Helical minibinder variants against a Methanoculleus nucleotidyltransferase domain

The target is a polymerase beta nucleotidyltransferase domain-containing protein from an unclassified Methanoculleus, and the sequence may cover just one domain. Its binding site combines helical surfaces, a short stretch of strand and a loop, with a mixture of nonpolar and charged side chains. All structures and binding effects described here are inferred by computation, not observed in experiments.

Target sequence: MRGATLIIIGANHSTMKPRDLPVEEKQQLLDLLAGLLLKREEILFVYVYGSFPHGPFRDIDIGIFLQKSSNGATDTLRYEMALEQELEDAAGVPIDVRVLNAAPLPFAYSVLQTGEVLISRDEKARCDFVCRIYTHYHDFAYYRKRYRREALGLLR

Starting binder, 66 residues: SDEEIIEELAFALKLFAKYIDLKATGGSESEVNEYKRLFEKALKTYKEDYPILEEMEEEAEREEEQ

This is the structural model for those sequences.
């Protein structure tokens, strides 16, 4: 039987299996990323979040907090994409970058819940961010729970 | 707020419209690709920020299991 030509189903990076790397290799990737990120003085702190800190992963998810707000949403995307390319070129794995400064509350909360601090240039700014997100998320969760309870009550 | 959700989606759609316009008017390959990537990133960001459809599906599944 002639060997079948490999049929690459969903042949692109979005269909790759998760990587399962030893802790030492993960740490080497983190050290590489931290070194590159520290060269950017506009970055006050960085989280690595998602599945990478905890198990197999398809990409490395990075949340960054900038010293100054971006000039607009398109400029934020350009910054994120340029940094993704630089980090991917160095690390050899897919990397997603998100600027945290104006990120919606549920997303920022998930970064704090699943993430770990990679670098911090300004711990006061980082702690202020954490406090702000948890304070506002507590209020958000209360309203969501109340509205769901009221909606279910209408069905009874 | 609903306005923030609508504004973020509208932003992604404006990037898509720019991409289509550049393709139609013979924009450089570099410019066309930049706006394609900007749109893709904006849409991915929108989905991550507002996973409304996924939340609705999870809610329906939970109700069916009970």
């Amino acid at each position: 039987m002639r060997g079948a030509t490999l049929i690459i189903i969903g042949a692109n990076h979005s269909t790759m299996k998760p990587r399962d790397l030893p802790v030492e290799e993960k740490q080497q990737l983190l050290d590489l990323l931290a070194g590159l990120l520290l060269k950017r003085e506009e970055i006050l702190f960085v989280y690595v979040y998602g599945s990478f800190p905890h198990g197999p992963f398809r990409d490395i998810d990075i949340g960054i907090f900038l010293q100054k707000s971006s000039n607009g949403a398109t400029d934020t995307l350009r910054y994120e994409m340029a940094l993704e390319q630089e980090l991917e070129d160095a690390a050899g794995v897919p990397i997603d970058v998100r600027v945290l400064n104006a990120a919606p509350l549920p997303f920022a909360y998930s970064v704090l819940q699943t993430g770990e601090v990679l670098i911090s240039r300004d711990e006061k700014a980082r702690c202020d961010f954490v406090c702000r997100i948890y304070t506002h998320y507590h209020d958000f969760a209360y309203y969501r729970k109340r509205y769901r309870r009221e909606a279910l009550g209408l069905l009874r | 707020s609903d306005e923030e959700i609508i504004e973020e989606l509208a932003f992604a759609l404006k990037l898509f419209a720019k991409y289509i316009d550049l393709k139609a008017t013979g924009g450089s390959e570099s410019e066309v690709n930049e706006y394609k990537r900007l749109f893709e990133k904006a849409l991915k960001t929108y989905k991550e920020d507002y996973p409304i459809l996924e939340e609705m599906e999870e809610e329906a599944e939970r109700e069916e299991e009970q």

The binder has two helices. In the starting model, its Phe11 and Leu38 lie against the target helix that carries Thr74, Leu77 and Met81. Charged residues along the binder's second helix meet the target's Arg78, Glu80, Glu84, Asp96 and Arg98. Every mutation is in the binder, and each variant is compared with the parent sequence, meaning the best design up to that point.

Variant 1. Ala42Val and Lys44Asn change the second helix, where Ala42 grazes the target's Leu77 and Lys44 forms a salt bridge with its Asp96. The variant ranks far worse than the parent sequence. No reliable binding pose emerges. Asparagine cannot supply the positive charge, and branched valine suits a helix less well than alanine, so either mutation could be responsible.

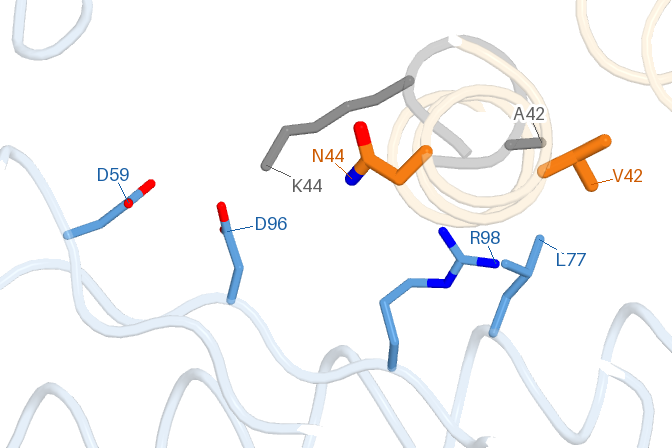
Ala42Val and Lys44Asn laid onto the parent pose near target Leu77, Asp96 and Arg98, with old side chains gray, new ones orange and target residues blue. In every panel, a dashed line is a polar contact in that particular model; the text counts only contacts that most of the models share.

Variant 2. Asp49Ser replaces a second-helix residue that pairs with the target's Arg98 and rests against its Pro104. The predicted effect is strongly negative. Ser49 only brushes target Pro104, Pro106 and Phe107, and the binder shifts. Its Glu4 and Glu8 gain contacts around target Pro104 and Leu105, but its Thr45 leaves target Arg98 and its Lys41 approaches that like charge. Losing an acidic partner for the arginine is the likely cause.

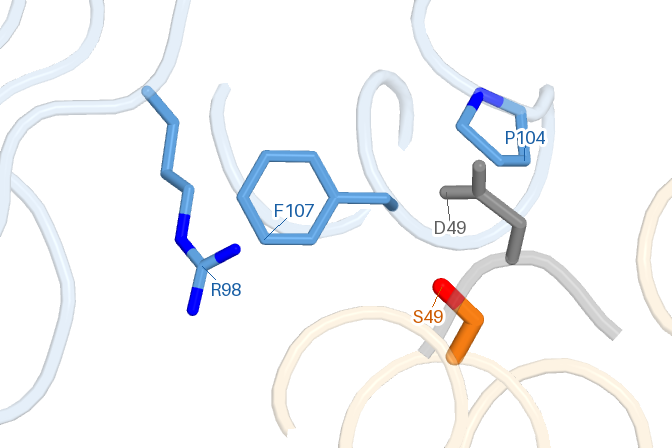
Asp49Ser with target Arg98, Pro104 and Phe107.

Variant 3. Leu15Tyr enlarges a first-helix residue at the edge of target Thr74 and Leu77. Glu48Asp shortens a second-helix residue that bridges to target Arg98 while sitting near the like-charged Asp96. This variant is expected to be a much weaker binder, and its placement is uncertain. Aspartate keeps the charge but may lack the reach, or tyrosine may crowd the interface.

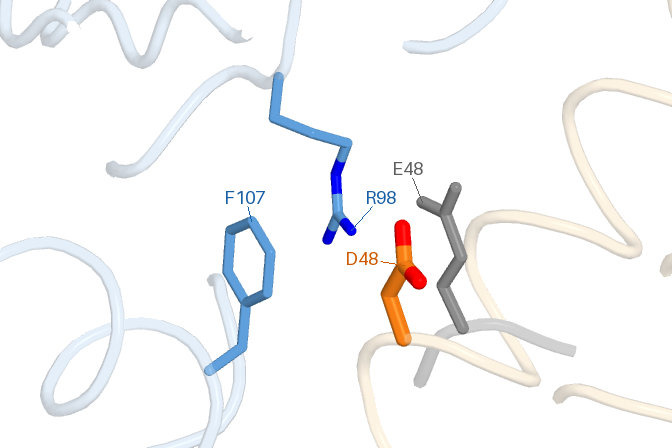
Glu48Asp with target Arg98 and Phe107.

Variant 4. Asp49Pro again replaces the aspartate that contacts target Arg98 and Pro104. It ranks far worse, with no dependable model of the complex. Like serine, proline cannot form the salt bridge. It also lacks the backbone NH needed for helical hydrogen bonding and may distort the second helix.

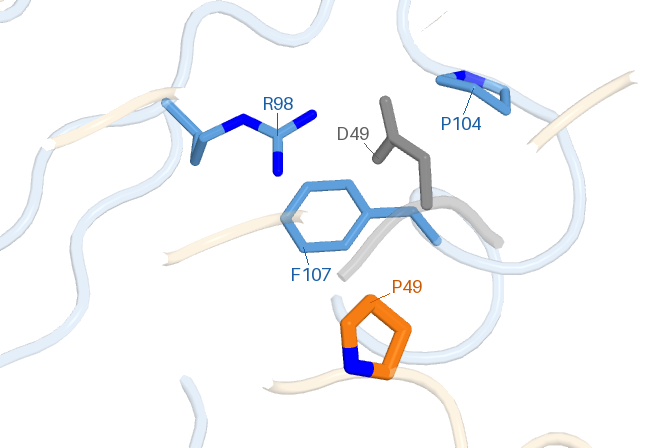
Asp49Pro laid onto the parent pose beside target Arg98, Pro104 and Phe107.

Variant 5. Lys44Phe replaces the partner of target Asp96, and Arg62Met changes a residue late in the second helix with no consistent target contact. Together they have a large negative predicted effect, and the binder cannot be placed with confidence. Both variants that remove Lys44 fare poorly, which suggests that its charge matters, although each includes another mutation.

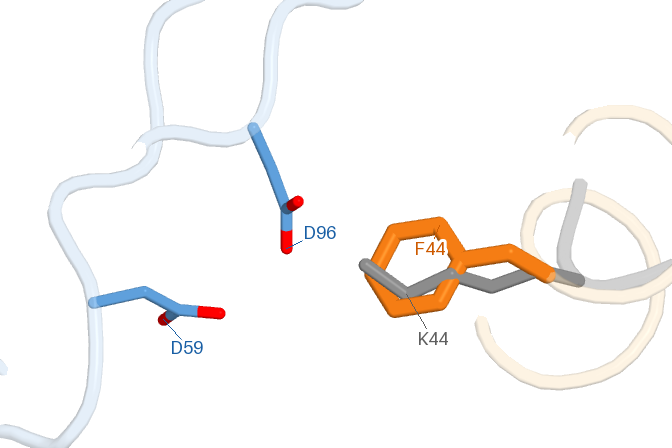
Lys44Phe laid onto the parent pose near target Asp59 and Asp96.

Variant 6. Glu34Tyr and Tyr50Phe affect two second-helix residues: Glu34 forms a salt bridge with target Arg78, and Tyr50 lightly touches target Pro104. A much weaker binder is expected. Tyr34 lies against target Met81, while Phe50 has no lasting contact. The new aromatic packing probably fails to make up for the salt bridge, though the two mutations are not separated.

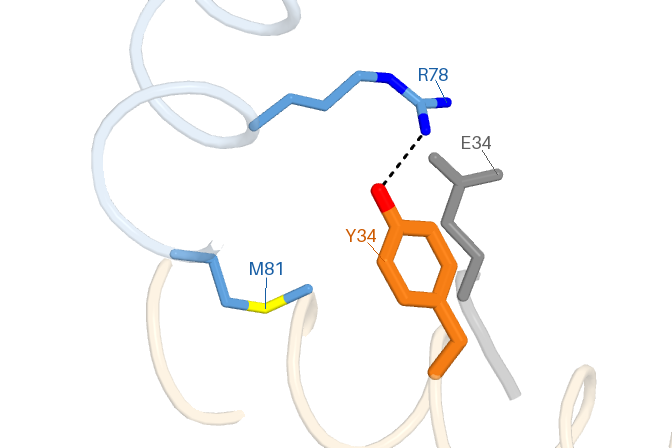
Glu34Tyr with target Arg78 and Met81.

Variant 7. Glu48Tyr replaces the glutamate that pairs with target Arg98 close to Asp96. The result ranks far worse than the parent sequence. The binder shifts, and Tyr48 only skims target Arg98 and Phe107. This single mutation suggests that the attraction to the arginine is worth more than relief from the nearby negative charge.

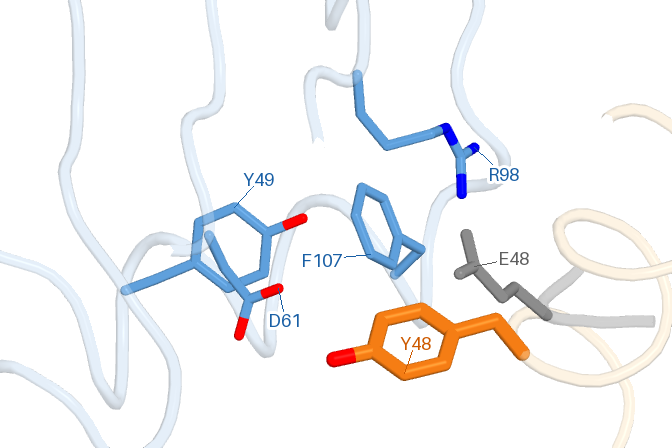
Glu48Tyr with target Asp61, Arg98 and Phe107.

Variant 8. Lys41His is combined with Asp49Leu. Lys41, in the second helix, lies along target Leu77, Glu80 and Met81, forms salt bridges with Glu80 and Glu84, and hydrogen bonds to the Val97 backbone. Asp49 contacts target Arg98 and Pro104. The predicted effect is strongly negative, and no trustworthy pose results. Histidine is shorter than lysine and mostly neutral, and leucine is uncharged, so both sets of salt bridges are probably lost.

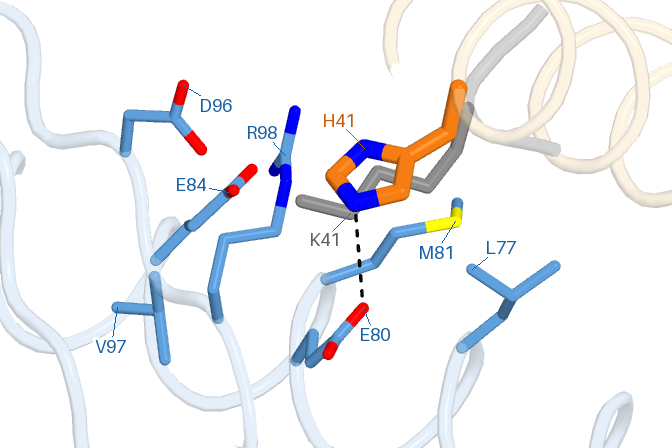
Lys41His with target Leu77, Glu80, Met81, Glu84 and Val97.

Variant 9. Thr45Asn and Glu59Asp both fall in the second helix, where Thr45 leans on target Arg98 and Glu59 has no regular target contact. The variant is expected to be a stronger binder and becomes the parent sequence, carrying both mutations forward. Asn45 keeps the contact with Arg98 and adds a hydrogen bond to target Glu80, while the binder's Asp59 remains unengaged. An amide plausibly suits this spot between opposite charges, but neither mutation is tested alone.

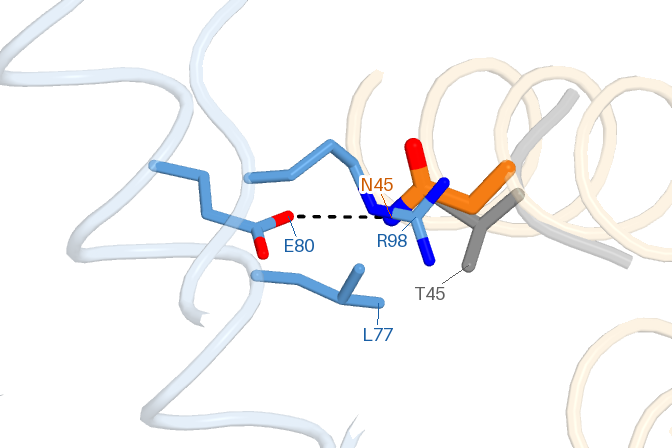
Thr45Asn with target Leu77, Glu80 and Arg98.

Variant 10. Phe11Ile and Leu38Gln alter one nonpolar residue on each helix. Phe11 covers target Ala73, Thr74 and Leu77, and Leu38 meets Thr74, Leu77, Arg78 and Met81. The pair ranks far worse than the new parent sequence and yields no convincing pose. A smaller side chain at one position and a polar one at the other probably undermine their shared hydrophobic patch.

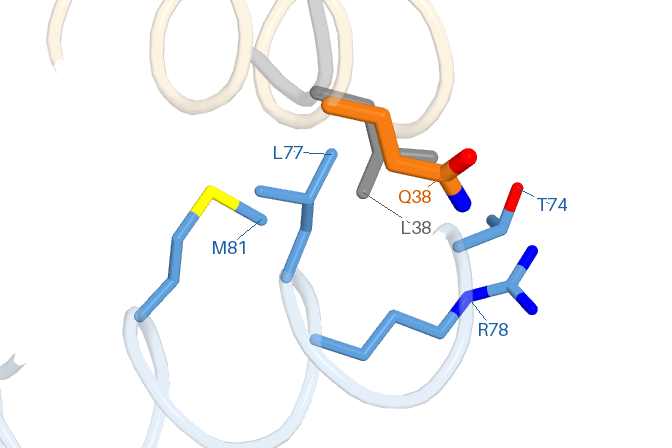
Leu38Gln laid onto the parent pose against target Thr74, Leu77, Arg78 and Met81.

Variant 11. Glu34Ile replaces the partner of target Arg78, and Leu38Tyr enlarges the leucine that sits against Thr74, Leu77, Arg78 and Met81. The expectation is a far weaker binder. Ile34 makes no sustained contact, and Tyr38 keeps the leucine's partners except Thr74. The pose moves, bringing the binder's Glu48 against target Phe107. The missing salt bridge, a poorly fitting ring or both could explain the decline.

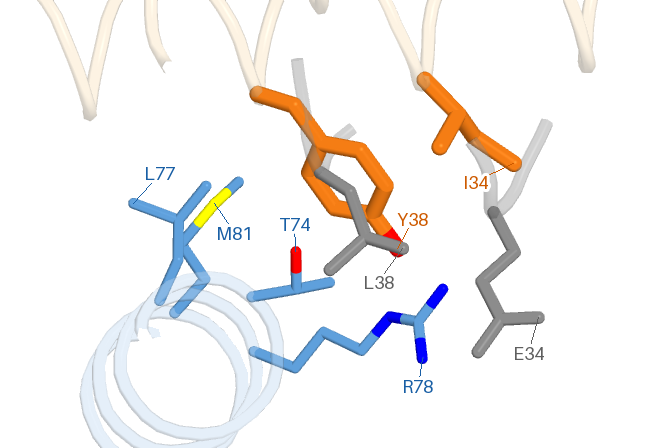
Glu34Ile and Leu38Tyr with target Thr74, Leu77, Arg78 and Met81.

Variant 12. Lys41Leu and Glu48Val put nonpolar residues in place of the lysine that engages target Glu80, Met81, Glu84 and Val97 and the glutamate that pairs with Arg98. The predicted effect is large and negative, leaving the binder's position unresolved. Neither replacement can form a salt bridge or side-chain hydrogen bond, which probably makes them poor matches for this charged surface.

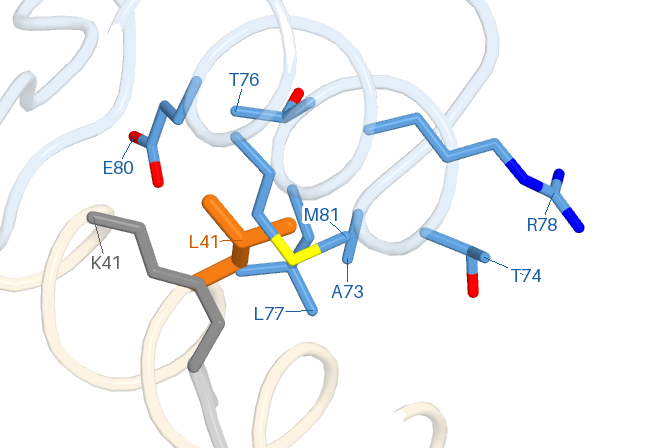
Lys41Leu laid onto the parent pose near target Leu77, Glu80 and Met81.

Variant 13. Arg37Phe changes a second-helix residue that rests against target Met81. The variant ranks about level with the parent sequence, which is retained. Phe37 makes only glancing contact with the methionine. Arg37 has no salt bridge to the target to lose, which may be why this position tolerates such different chemistry.

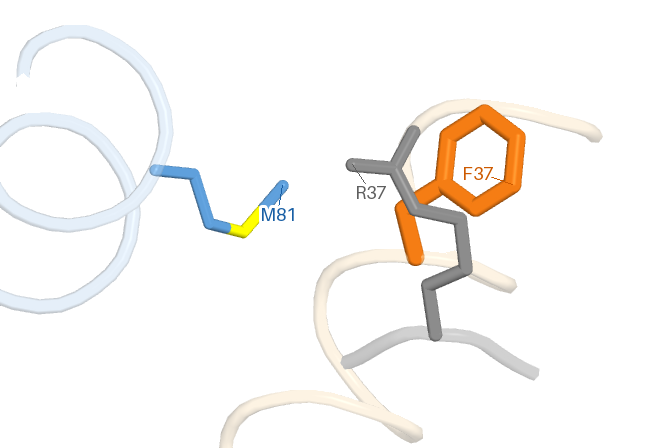
Arg37Phe with target Met81.

Variant 14. Leu38Ala trims the leucine that contacts target Thr74, Leu77, Arg78 and Met81, and Ala42Lys lengthens the residue that grazes Leu77. The variant ranks far worse. The binder adopts a different pose, in which Ala38 reaches only target Met81, and Lys42 bridges to target Glu84 and Asp96 but also nears the like-charged Arg98. The new salt bridges apparently do not compensate for the lost packing and altered fit.

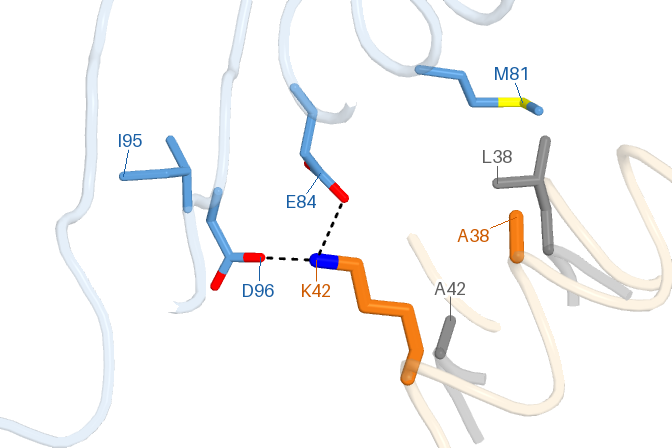
Leu38Ala and Ala42Lys with the old binder laid onto the new pose, near target Met81, Glu84 and Asp96.

Variant 15. Lys41Ala cuts back the side chain that contacts target Met81, pairs with Glu80 and Glu84, and hydrogen bonds to the Val97 backbone. It is expected to be a much weaker binder, and no well-supported pose is found. With no accompanying mutation, the decline belongs to this position. The histidine, leucine and alanine variants all fit a need for a long, positively charged side chain.

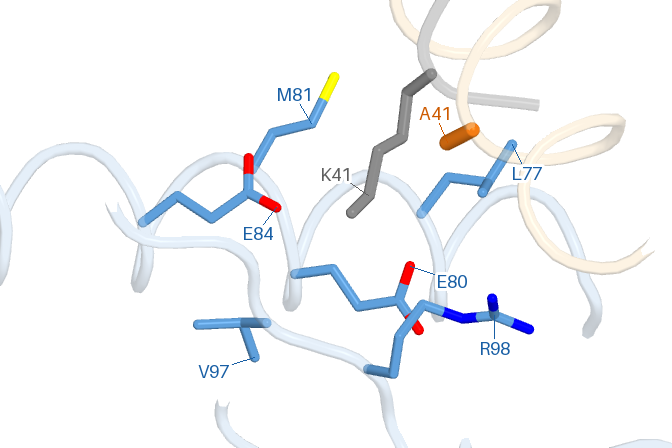
Lys41Ala laid onto the parent pose near target Glu80, Met81, Glu84 and Val97.

Variant 16. Tyr50Lys replaces the tyrosine that lightly touches target Pro104. The predicted effect is positive, and this variant becomes the parent sequence. Lys50 has no persistent target contact, but the pose shifts. The binder's Glu4 and Ile5 settle against target Pro104, and Glu4 hydrogen bonds to the Leu105 backbone. Meanwhile, binder Asn45 loses its bond to target Glu80, and binder Asp49 leaves Pro104. The benefit seems indirect, perhaps because removing the ring lets the first helix approach the loop.

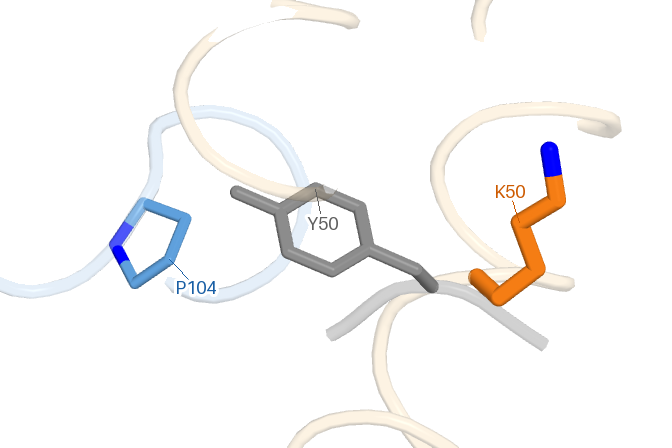
Tyr50Lys with target Pro104.

Variant 17. Glu8Asp shortens a first-helix residue that now pairs with target Arg98, and Ile52Tyr enlarges a second-helix residue lying against target Pro106 and Ser110. The variant ranks worse than the parent sequence. Asp8 loses the salt bridge and merely brushes target Pro104, while Tyr52 adds contact with Phe107. The binder's Asn45 and Asp49 regain their contacts with target Glu80 and Pro104, and its Asp59 hydrogen bonds to Tyr137. However, its Met56, Glu57 and Glu65 lose contacts with target Tyr109, Arg144 and Arg148, respectively. The shorter acid or the bulkier ring may account for the net loss.

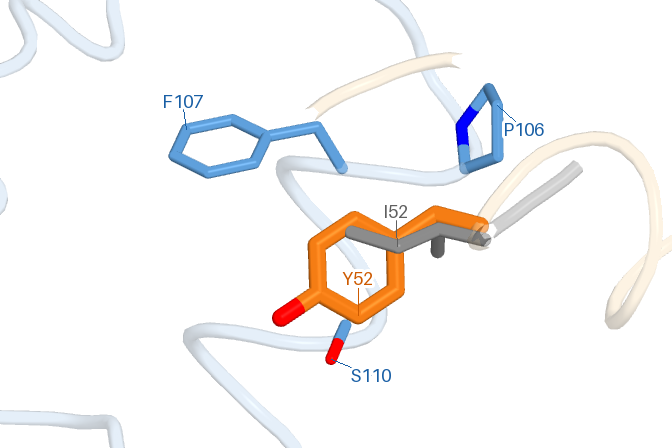
Ile52Tyr with target Pro106, Phe107 and Ser110.

The best design overall is variant 16, which carries Thr45Asn, Glu59Asp and Tyr50Lys. It ranks far better than the starting design, and its interface is predicted with confidence.

Final binder: SDEEIIEELAFALKLFAKYIDLKATGGSESEVNEYKRLFEKALKNYKEDKPILEEMEEDAEREEEQ

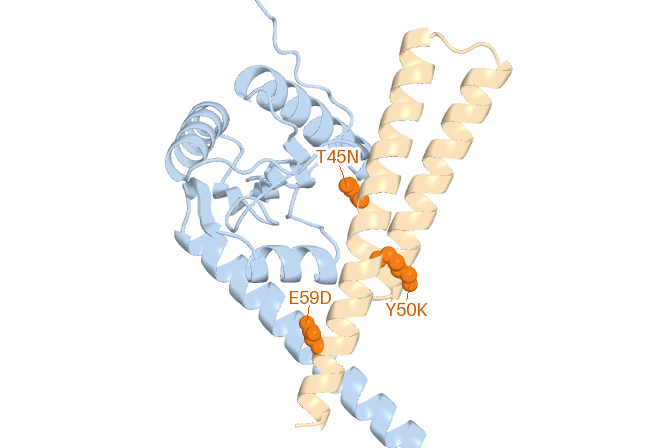
The whole final complex, with the target pale blue, the binder pale orange and side chains that differ from the start as orange spheres.

For this target, the predictions favor a hydrophobic patch flanked by well-matched charges. Single mutations give the clearest support to binder Lys41, Glu48 and Asp49. Position 41 needs a long cationic side chain, which in the final model reaches target Glu80, Glu84, Asp96 and the Val97 backbone. Positions 48 and 49 need acids facing target Arg98. Paired mutations give less direct support to Phe11 and Leu38 against target Thr74 and Leu77, Glu34 against Arg78, Lys44 against Asp96, and Glu8 against Arg98.

The final model also uses the binder's Glu4 and Ile5 at the target's Pro104 loop, and its nonpolar Ile52, Leu53 and Met56 across the surface from target Pro106 to Phe140. Binder Glu57, Glu61, Glu64 and Glu65 pair with target Arg144 and Arg148. None of these positions is tested alone.

The predictions favor keeping Asn45, Asp59 and Lys50, although the hydrogen bond from Asn45 to the target appears dispensable, and position 37 tolerates phenylalanine. They argue against neutralizing the salt bridges, shortening the glutamates that reach target Arg98, placing proline at position 49, or exchanging Leu38 for a tiny, polar or aromatic residue.